Designing a nanobody against a DUF4826 domain-containing protein

The target is a DUF4826 domain-containing protein.

Target sequence: MTQEQTQPEQSKELTPEEHAQAQQQSAIWQRECFQSAQKHLAEKGILPKTLIEKESRFIAPLCALWKFKAQTGKNYWVITGRLPTDHAQDTAAENPRDALRYFSLQWQLKADQIMQSGNLDKTQVDFANLLVNRAHGLYEMYERDHLWVNEAS

Starting nanobody: EVQLVESGGGLVKPGGSLRLSCAASGRTSSIIAMAWFRQAPGKEREFVSAIEGLGRRNYADSVKGRFTISRDNAKNSLYLQMNSLRAEDTAVYYCAALVVNEIGNKWDLADYWGQGTLVTVSS

Here is the predicted structure of the unmutated complex.
Amino acid sequence: MTQEQTQPEQSKELTPEEHAQAQQQSAIWQRECFQSAQKHLAEKGILPKTLIEKESRFIAPLCALWKFKAQTGKNYWVITGRLPTDHAQDTAAENPRDALRYFSLQWQLKADQIMQSGNLDKTQVDFANLLVNRAHGLYEMYERDHLWVNEAS
Amino acid sequence: EVQLVESGGGLVKPGGSLRLSCAASGRTSSIIAMAWFRQAPGKEREFVSAIEGLGRRNYADSVKGRFTISRDNAKNSLYLQMNSLRAEDTAVYYCAALVVNEIGNKWDLADYWGQGTLVTVSS
């Protein structure tokens, strides 16, 4: 007997190994996004102290939105995932849904600034196009009310 | 590219219970959230409940405490346990999936819908 199963492995049930593998992949994604957020803030001279989990929002595998309190006491939004990493002070948005809208608008403005600059090269054009595409994706997620229904109500 | 098939609808008395199922097939690895919606005759389709890949659950106020959403990722199946049913819960219930495809460098977000299953709550 090369396997322990008494029936074929179908989508009907998970083995302990398959369950552990899915959980490991989810944890790896979250860890990688977290590390990217911390690195980004550090490169900007912002030293994160505390993760504010209740205001953080994950829409795997597309994006993870983090809220950090820095050592200065200021709070920051950081967006990570299958998109450019970016940040903003907490005054940019009151909640994670509005933070997605904020980054969507900011990235469209940033892409316009890049396209209006002189001496564009392919890398700059490609980055501007990525910003526009991801900004549209963030706005589509923002518009879907059911992604943002509060548990308290 | 994603097909959704609901089942479990039927006739039930007020105060009764019913469990809806939705089997997903096709490119199910691209599903980032699943949901139940419902549409009563003459009314707009309304949100009932959703569940996301990391387990976050949401409920409309009208069903909170009575309905429970769950998902079996191994079976690619979505469930809605409906308890304490009321006449106003009478509707066609639809399973929905939010799917993302990354084509080149572009996100392509799409919603897929099942055919619906009728739930009738009648005294």

Every structure and binding outcome here is a computed prediction, and none has been measured in an experiment.

Round 1. Q: What happens on changing the binder's asparagine 105 to aspartate, in the CDR3 loop? A: Predicted binding is about the same, so the starting design remains the incumbent, the best so far. Both residues hydrogen-bond to target Arg134 through their backbone, which probably explains why the side chain matters little.

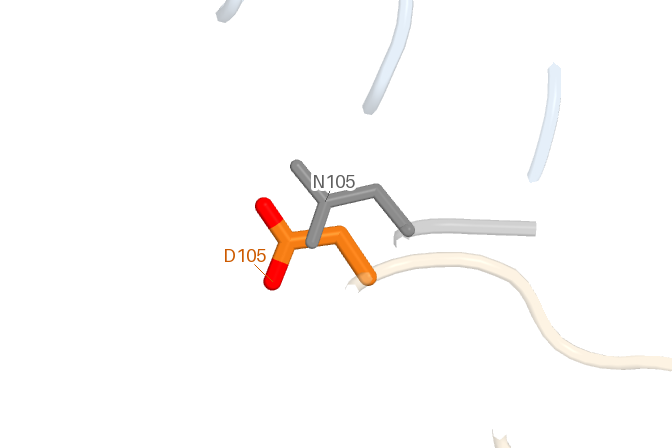
Asparagine 105 to aspartate, with the old side chain gray and the new one orange; target residues, blue in other close-ups, are too distant to appear. In every panel, a dashed line is a polar contact in that particular model; the text counts only contacts that most of the models share.

Round 2. Q: What about leucine 98 to phenylalanine, also in CDR3? A: The calculation strongly disfavors it. Leu98 rests against target Arg144 and Leu147, whereas the variant cannot be placed reliably on the target. The ring may be too bulky for this spot.

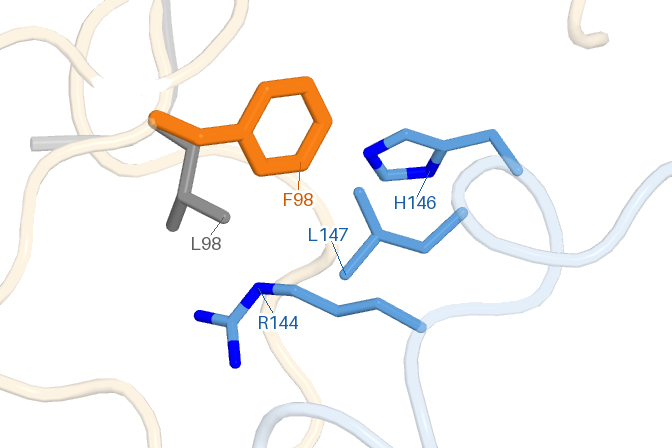
Leucine 98 to phenylalanine, overlaid on the incumbent's pose beside target Arg144, His146 and Leu147.

Round 3. Q: How does glutamate 52 to tyrosine, in CDR2, fare? A: It is predicted to bind far worse. Glu52 forms a salt bridge with target Arg57; tyrosine instead touches target Leu147 and hydrogen-bonds to the backbone of His146. Binder Leu109 gains contacts, but binder Arg56 loses its hydrogen bond to the target's Leu147 backbone. Perhaps the large ring disturbs its neighbors.

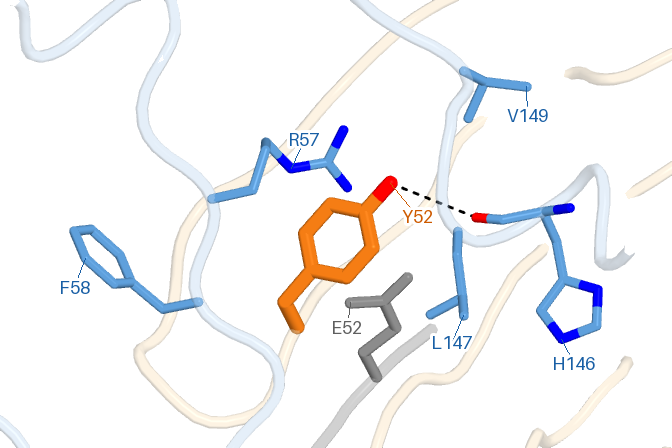
Glutamate 52 to tyrosine, with target Arg57, His146 and Leu147.

Round 4. Q: What comes of pairing arginine 57 to tyrosine in CDR2 with glutamate 102 to glutamine in CDR3? A: The pair is expected to reduce affinity. Binder position 57 trades a glancing contact with target Glu151 for packing against Ser153. At binder position 102, a salt bridge to target Arg82 becomes a hydrogen bond, and the nanobody shifts. Losing the charge pair may hurt, but neither swap is tested alone.

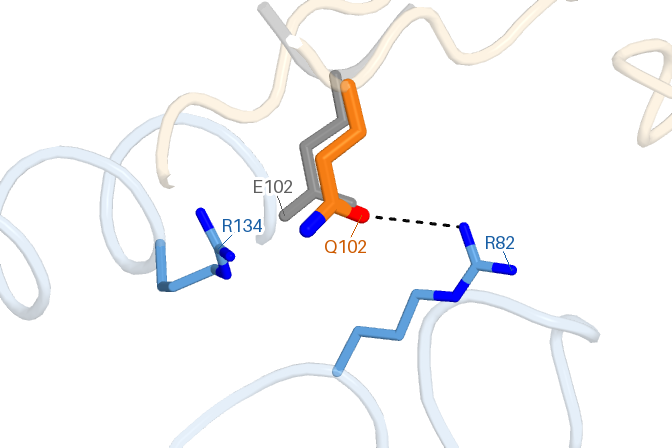
Glutamate 102 to glutamine, with target Arg82 and Arg134.

Round 5. Q: And alanine 50 to tyrosine with arginine 57 to asparagine, both in CDR2? A: This combination is disfavored by the calculation. Tyr50 reaches target His146 and Leu147, where alanine had no lasting contact, while Asn57 gives up the light touch on target Glu151. The binder moves, possibly to accommodate the ring, though either swap could be responsible.

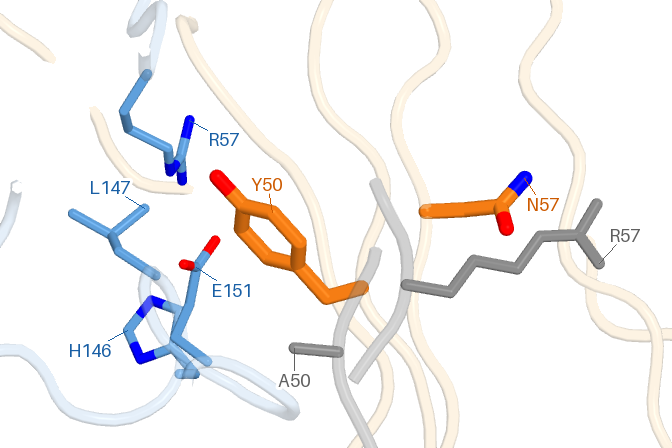
Alanine 50 to tyrosine and arginine 57 to asparagine, with target Arg57, His146, Leu147 and Glu151.

Round 6. Q: What does asparagine 58 to isoleucine do in CDR2? A: The variant is predicted to bind worse. Either side chain lies against target Val149, and binder Ile32 and Leu54 even gain packing elsewhere. The contacts do not explain this result.

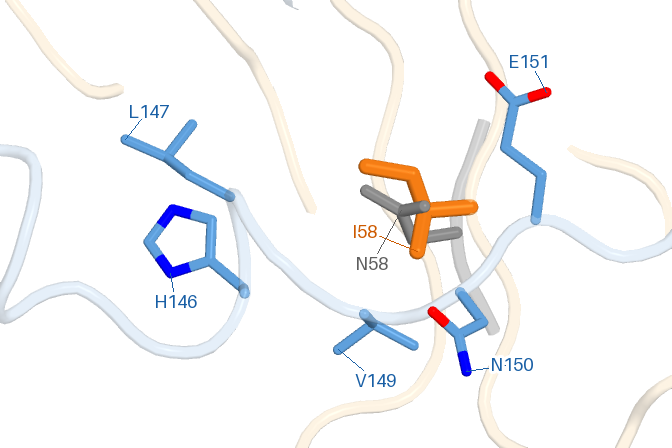
Asparagine 58 to isoleucine, with target His146, Leu147 and Val149.

Round 7. Q: What if CDR3 takes both asparagine 105 to aspartate and leucine 109 to phenylalanine? A: The calculation favors the pair, and both swaps enter the incumbent. Asp105 keeps the backbone hydrogen bond to target Arg134. Leu109 only grazes the target, but Phe109 settles against its Leu62, Gly137, Glu140 and Met141. Since Asp105 alone changed little, the gain likely comes from the ring covering this largely nonpolar patch.

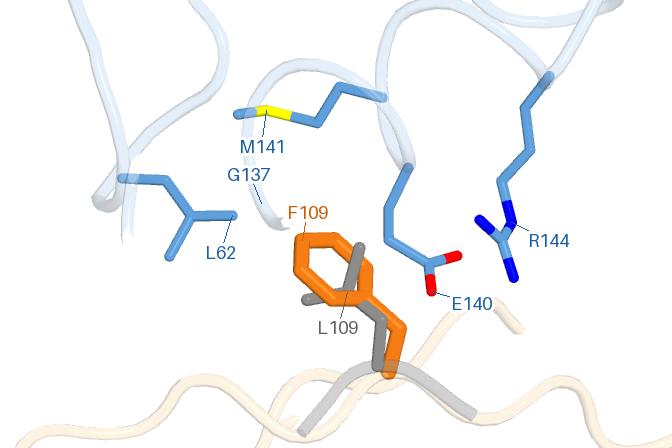
Leucine 109 to phenylalanine, with target Leu62, Gly137, Glu140 and Met141.

Round 8. Q: How does leucine 54 to isoleucine, in CDR2, compare with the incumbent? A: It is expected to reduce affinity. Leucine sits against target Phe58 and Ala60, which isoleucine merely brushes. Binder Arg56 gains a salt bridge to target Glu151, but binder Asn58, Ala74 and Lys106 lose contacts. Branching nearer the backbone seems to spoil the fit.

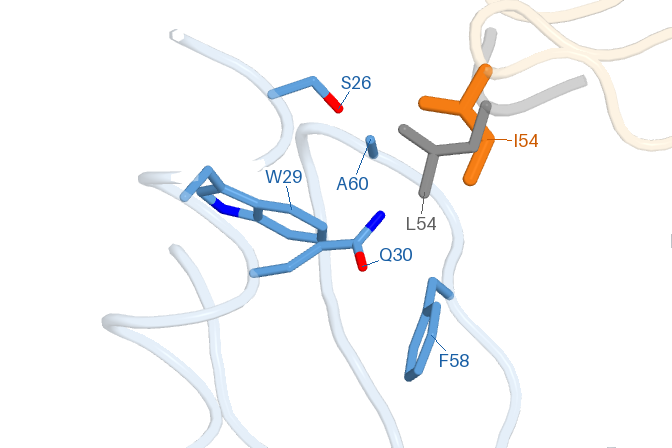
Leucine 54 to isoleucine, with target Ser26, Gln30, Phe58 and Ala60.

Round 9. Q: What follows from glycine 26 to glutamine in CDR1 plus leucine 98 to valine in CDR3? A: Predicted binding is worse. Gly26 skims target Glu9 and Gln10, while glutamine finds no steady partner. Val98 still touches target Arg144 and adds His146. These contacts offer no clear cause, and the two swaps cannot be separated.

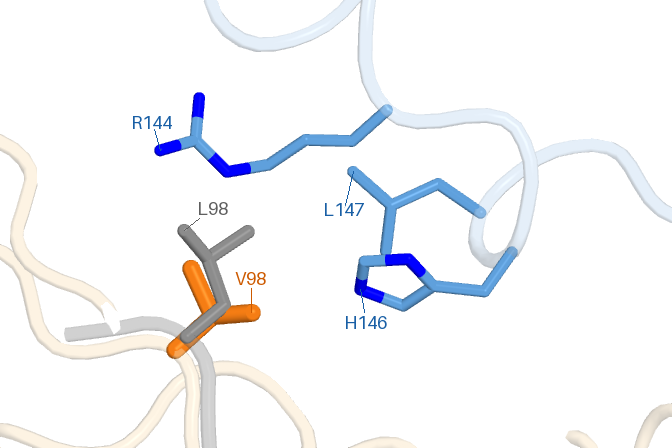
Leucine 98 to valine, with target Arg144, His146 and Leu147.

Round 10. Q: What is the effect of tryptophan 107 to methionine in CDR3? A: A large drop in affinity is expected. Trp107 spans target Leu62, Arg82, Leu83, Arg134 and Gly137. Methionine adds a backbone hydrogen bond to target Asn133 but misses Leu83 and Gly137, suggesting that a thin, flexible chain cannot replace the broad indole.

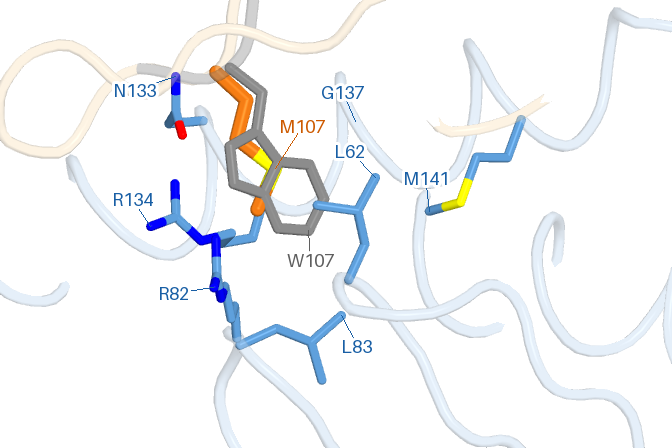
Tryptophan 107 to methionine, with target Leu62, Arg82, Leu83, Asn133 and Gly137.

Round 11. Q: And tryptophan 107 to tyrosine? A: The calculation strongly disfavors this too. Tyrosine hydrogen-bonds to target Arg82, yet it also loses Leu83 and Gly137. Being aromatic is apparently not enough without the reach of tryptophan's fused rings.

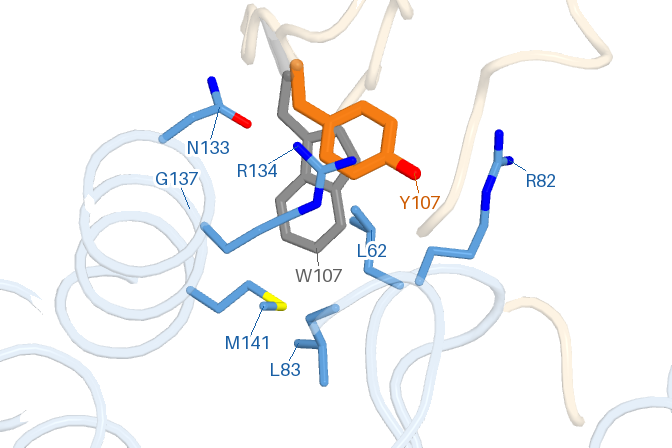
Tryptophan 107 to tyrosine, with target Leu62, Arg82, Leu83, Arg134 and Gly137.

Round 12. Q: Back in CDR2, what about glutamate 52 to isoleucine? A: It is predicted to bind better and becomes the incumbent. The salt bridge to target Arg57 gives way to packing against target Ile59 and Leu147. Binder Arg56 pairs with target Glu151 and binder Asn58 bonds to the target's Leu147 backbone, although binder Leu54 leaves target Phe58. A compact hydrophobic group appears to suit this spot better than a charge.

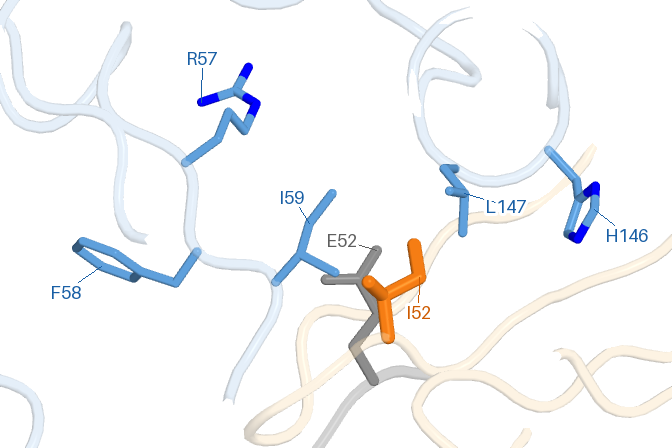
Glutamate 52 to isoleucine, with target Arg57, Ile59 and Leu147.

Round 13. Q: How does isoleucine 52 to phenylalanine fare? A: The swap is disfavored by the calculation, so Ile52 stays. Phenylalanine keeps target Ile59 and Leu147 and reaches Trp148, but binder Leu98 loses touch with target Leu147. As with tyrosine here, a ring may crowd the surrounding interface.

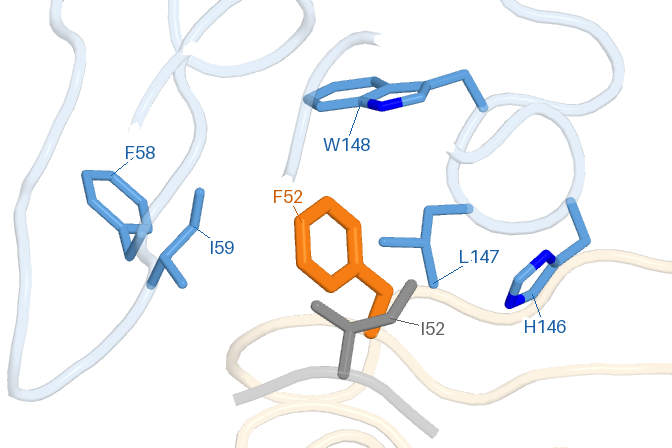
Isoleucine 52 to phenylalanine, with target Ile59, Leu147 and Trp148.

Round 14. Q: What happens next door in CDR2, with glycine 53 to asparagine? A: This is expected to enhance affinity, and it joins the incumbent. Glycine hardly meets target Ala60. Asparagine nestles against it and hydrogen-bonds to its backbone through both main chain and side chain, plausibly anchoring the loop. Binder Ile32 and Ala50 also pick up target Ile59 and His146, respectively.

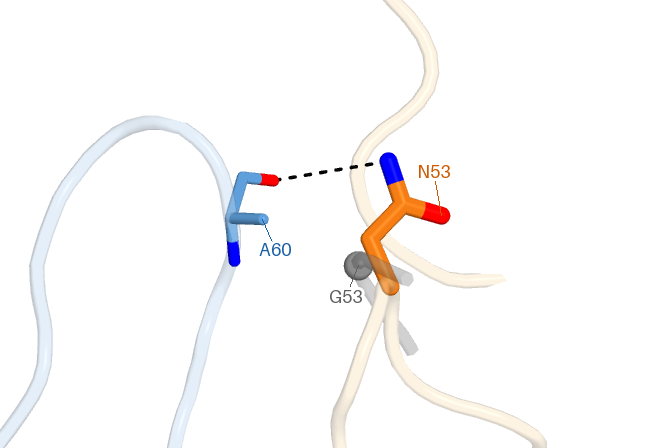
Glycine 53 to asparagine, with target Ala60.

Round 15. Q: What does phenylalanine 109 to tryptophan do in CDR3? A: The variant is predicted to bind far worse. Tryptophan touches the same target residues, but the binder shifts: Ile52 loses target Ile59, and Asn53 loses its packing and main-chain bond with target Ala60. The larger ring may lever CDR2 out of place.

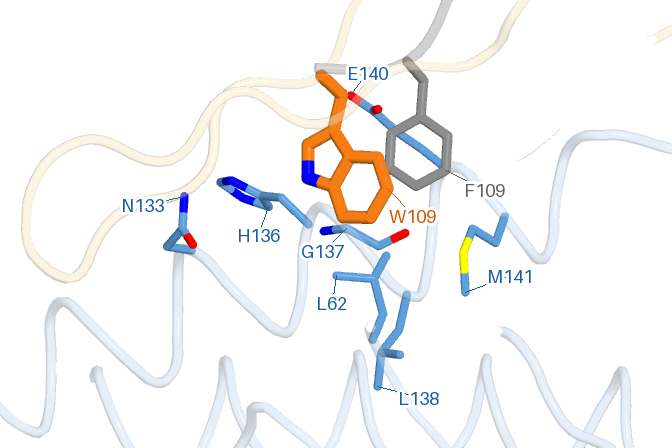
Phenylalanine 109 to tryptophan, with target Leu62, Gly137, Glu140 and Met141.

Round 16. Q: And phenylalanine 109 to leucine? A: Restoring the original residue is strongly disfavored by the calculation. Leucine keeps target Glu140 but lets go of Leu62, Gly137 and Met141, and binder Glu102 loses a salt bridge to target Arg134. This single swap supports Phe109 as the source of the gain in round 7.

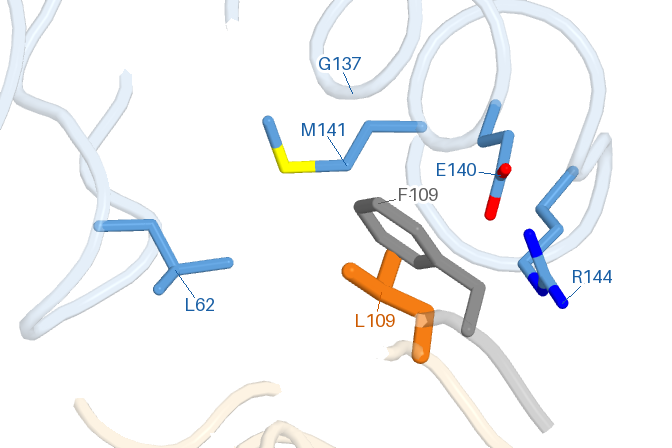
Phenylalanine 109 to leucine, with target Leu62, Gly137, Glu140 and Met141.

The best design overall carries Ile52, Asn53, Asp105 and Phe109. It is predicted to bind far better than the starting nanobody, with a confidently modelled interface.

Final nanobody: EVQLVESGGGLVKPGGSLRLSCAASGRTSSIIAMAWFRQAPGKEREFVSAIINLGRRNYADSVKGRFTISRDNAKNSLYLQMNSLRAEDTAVYYCAALVVNEIGDKWDFADYWGQGTLVTVSS

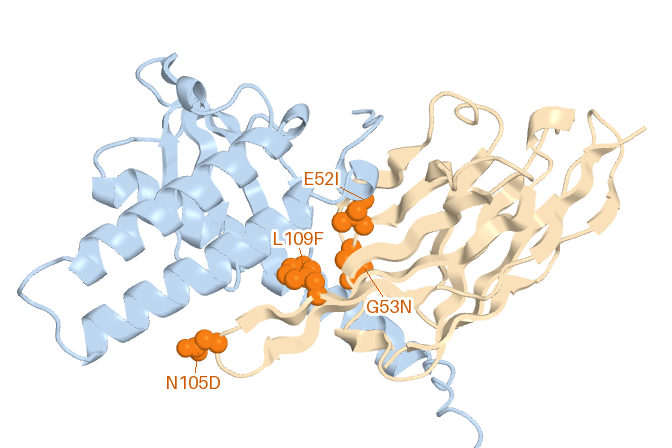
The final complex, with the target pale blue, the binder pale orange and the changed side chains as orange spheres.

So what does this target want? In CDR3, the predictions favor tryptophan at 107 and phenylalanine at 109, together covering the surface around target Leu62, Leu83, Gly137 and Met141. In CDR2, they favor compact, hydrophobic Ile52 against target Ile59 and Leu147, with Asn53 bonding to the target's Ala60 backbone. They also favor keeping binder Leu54 and Leu98 for packing, and polar Asn58, which ends up bonded to the backbone of target His146 and Leu147. Binder Glu102 and Asp111 supply modelled salt bridges to target Arg134 and Arg144, though neither is tested alone, while binder position 105 accepts asparagine or aspartate.

The predictions argue against aromatic rings at binder positions 52 and 98, isoleucine at 54 or 58, smaller residues at 107, and either leucine or tryptophan at 109. They favor side chains whose size and shape match each patch, since added bulk can cost contacts elsewhere.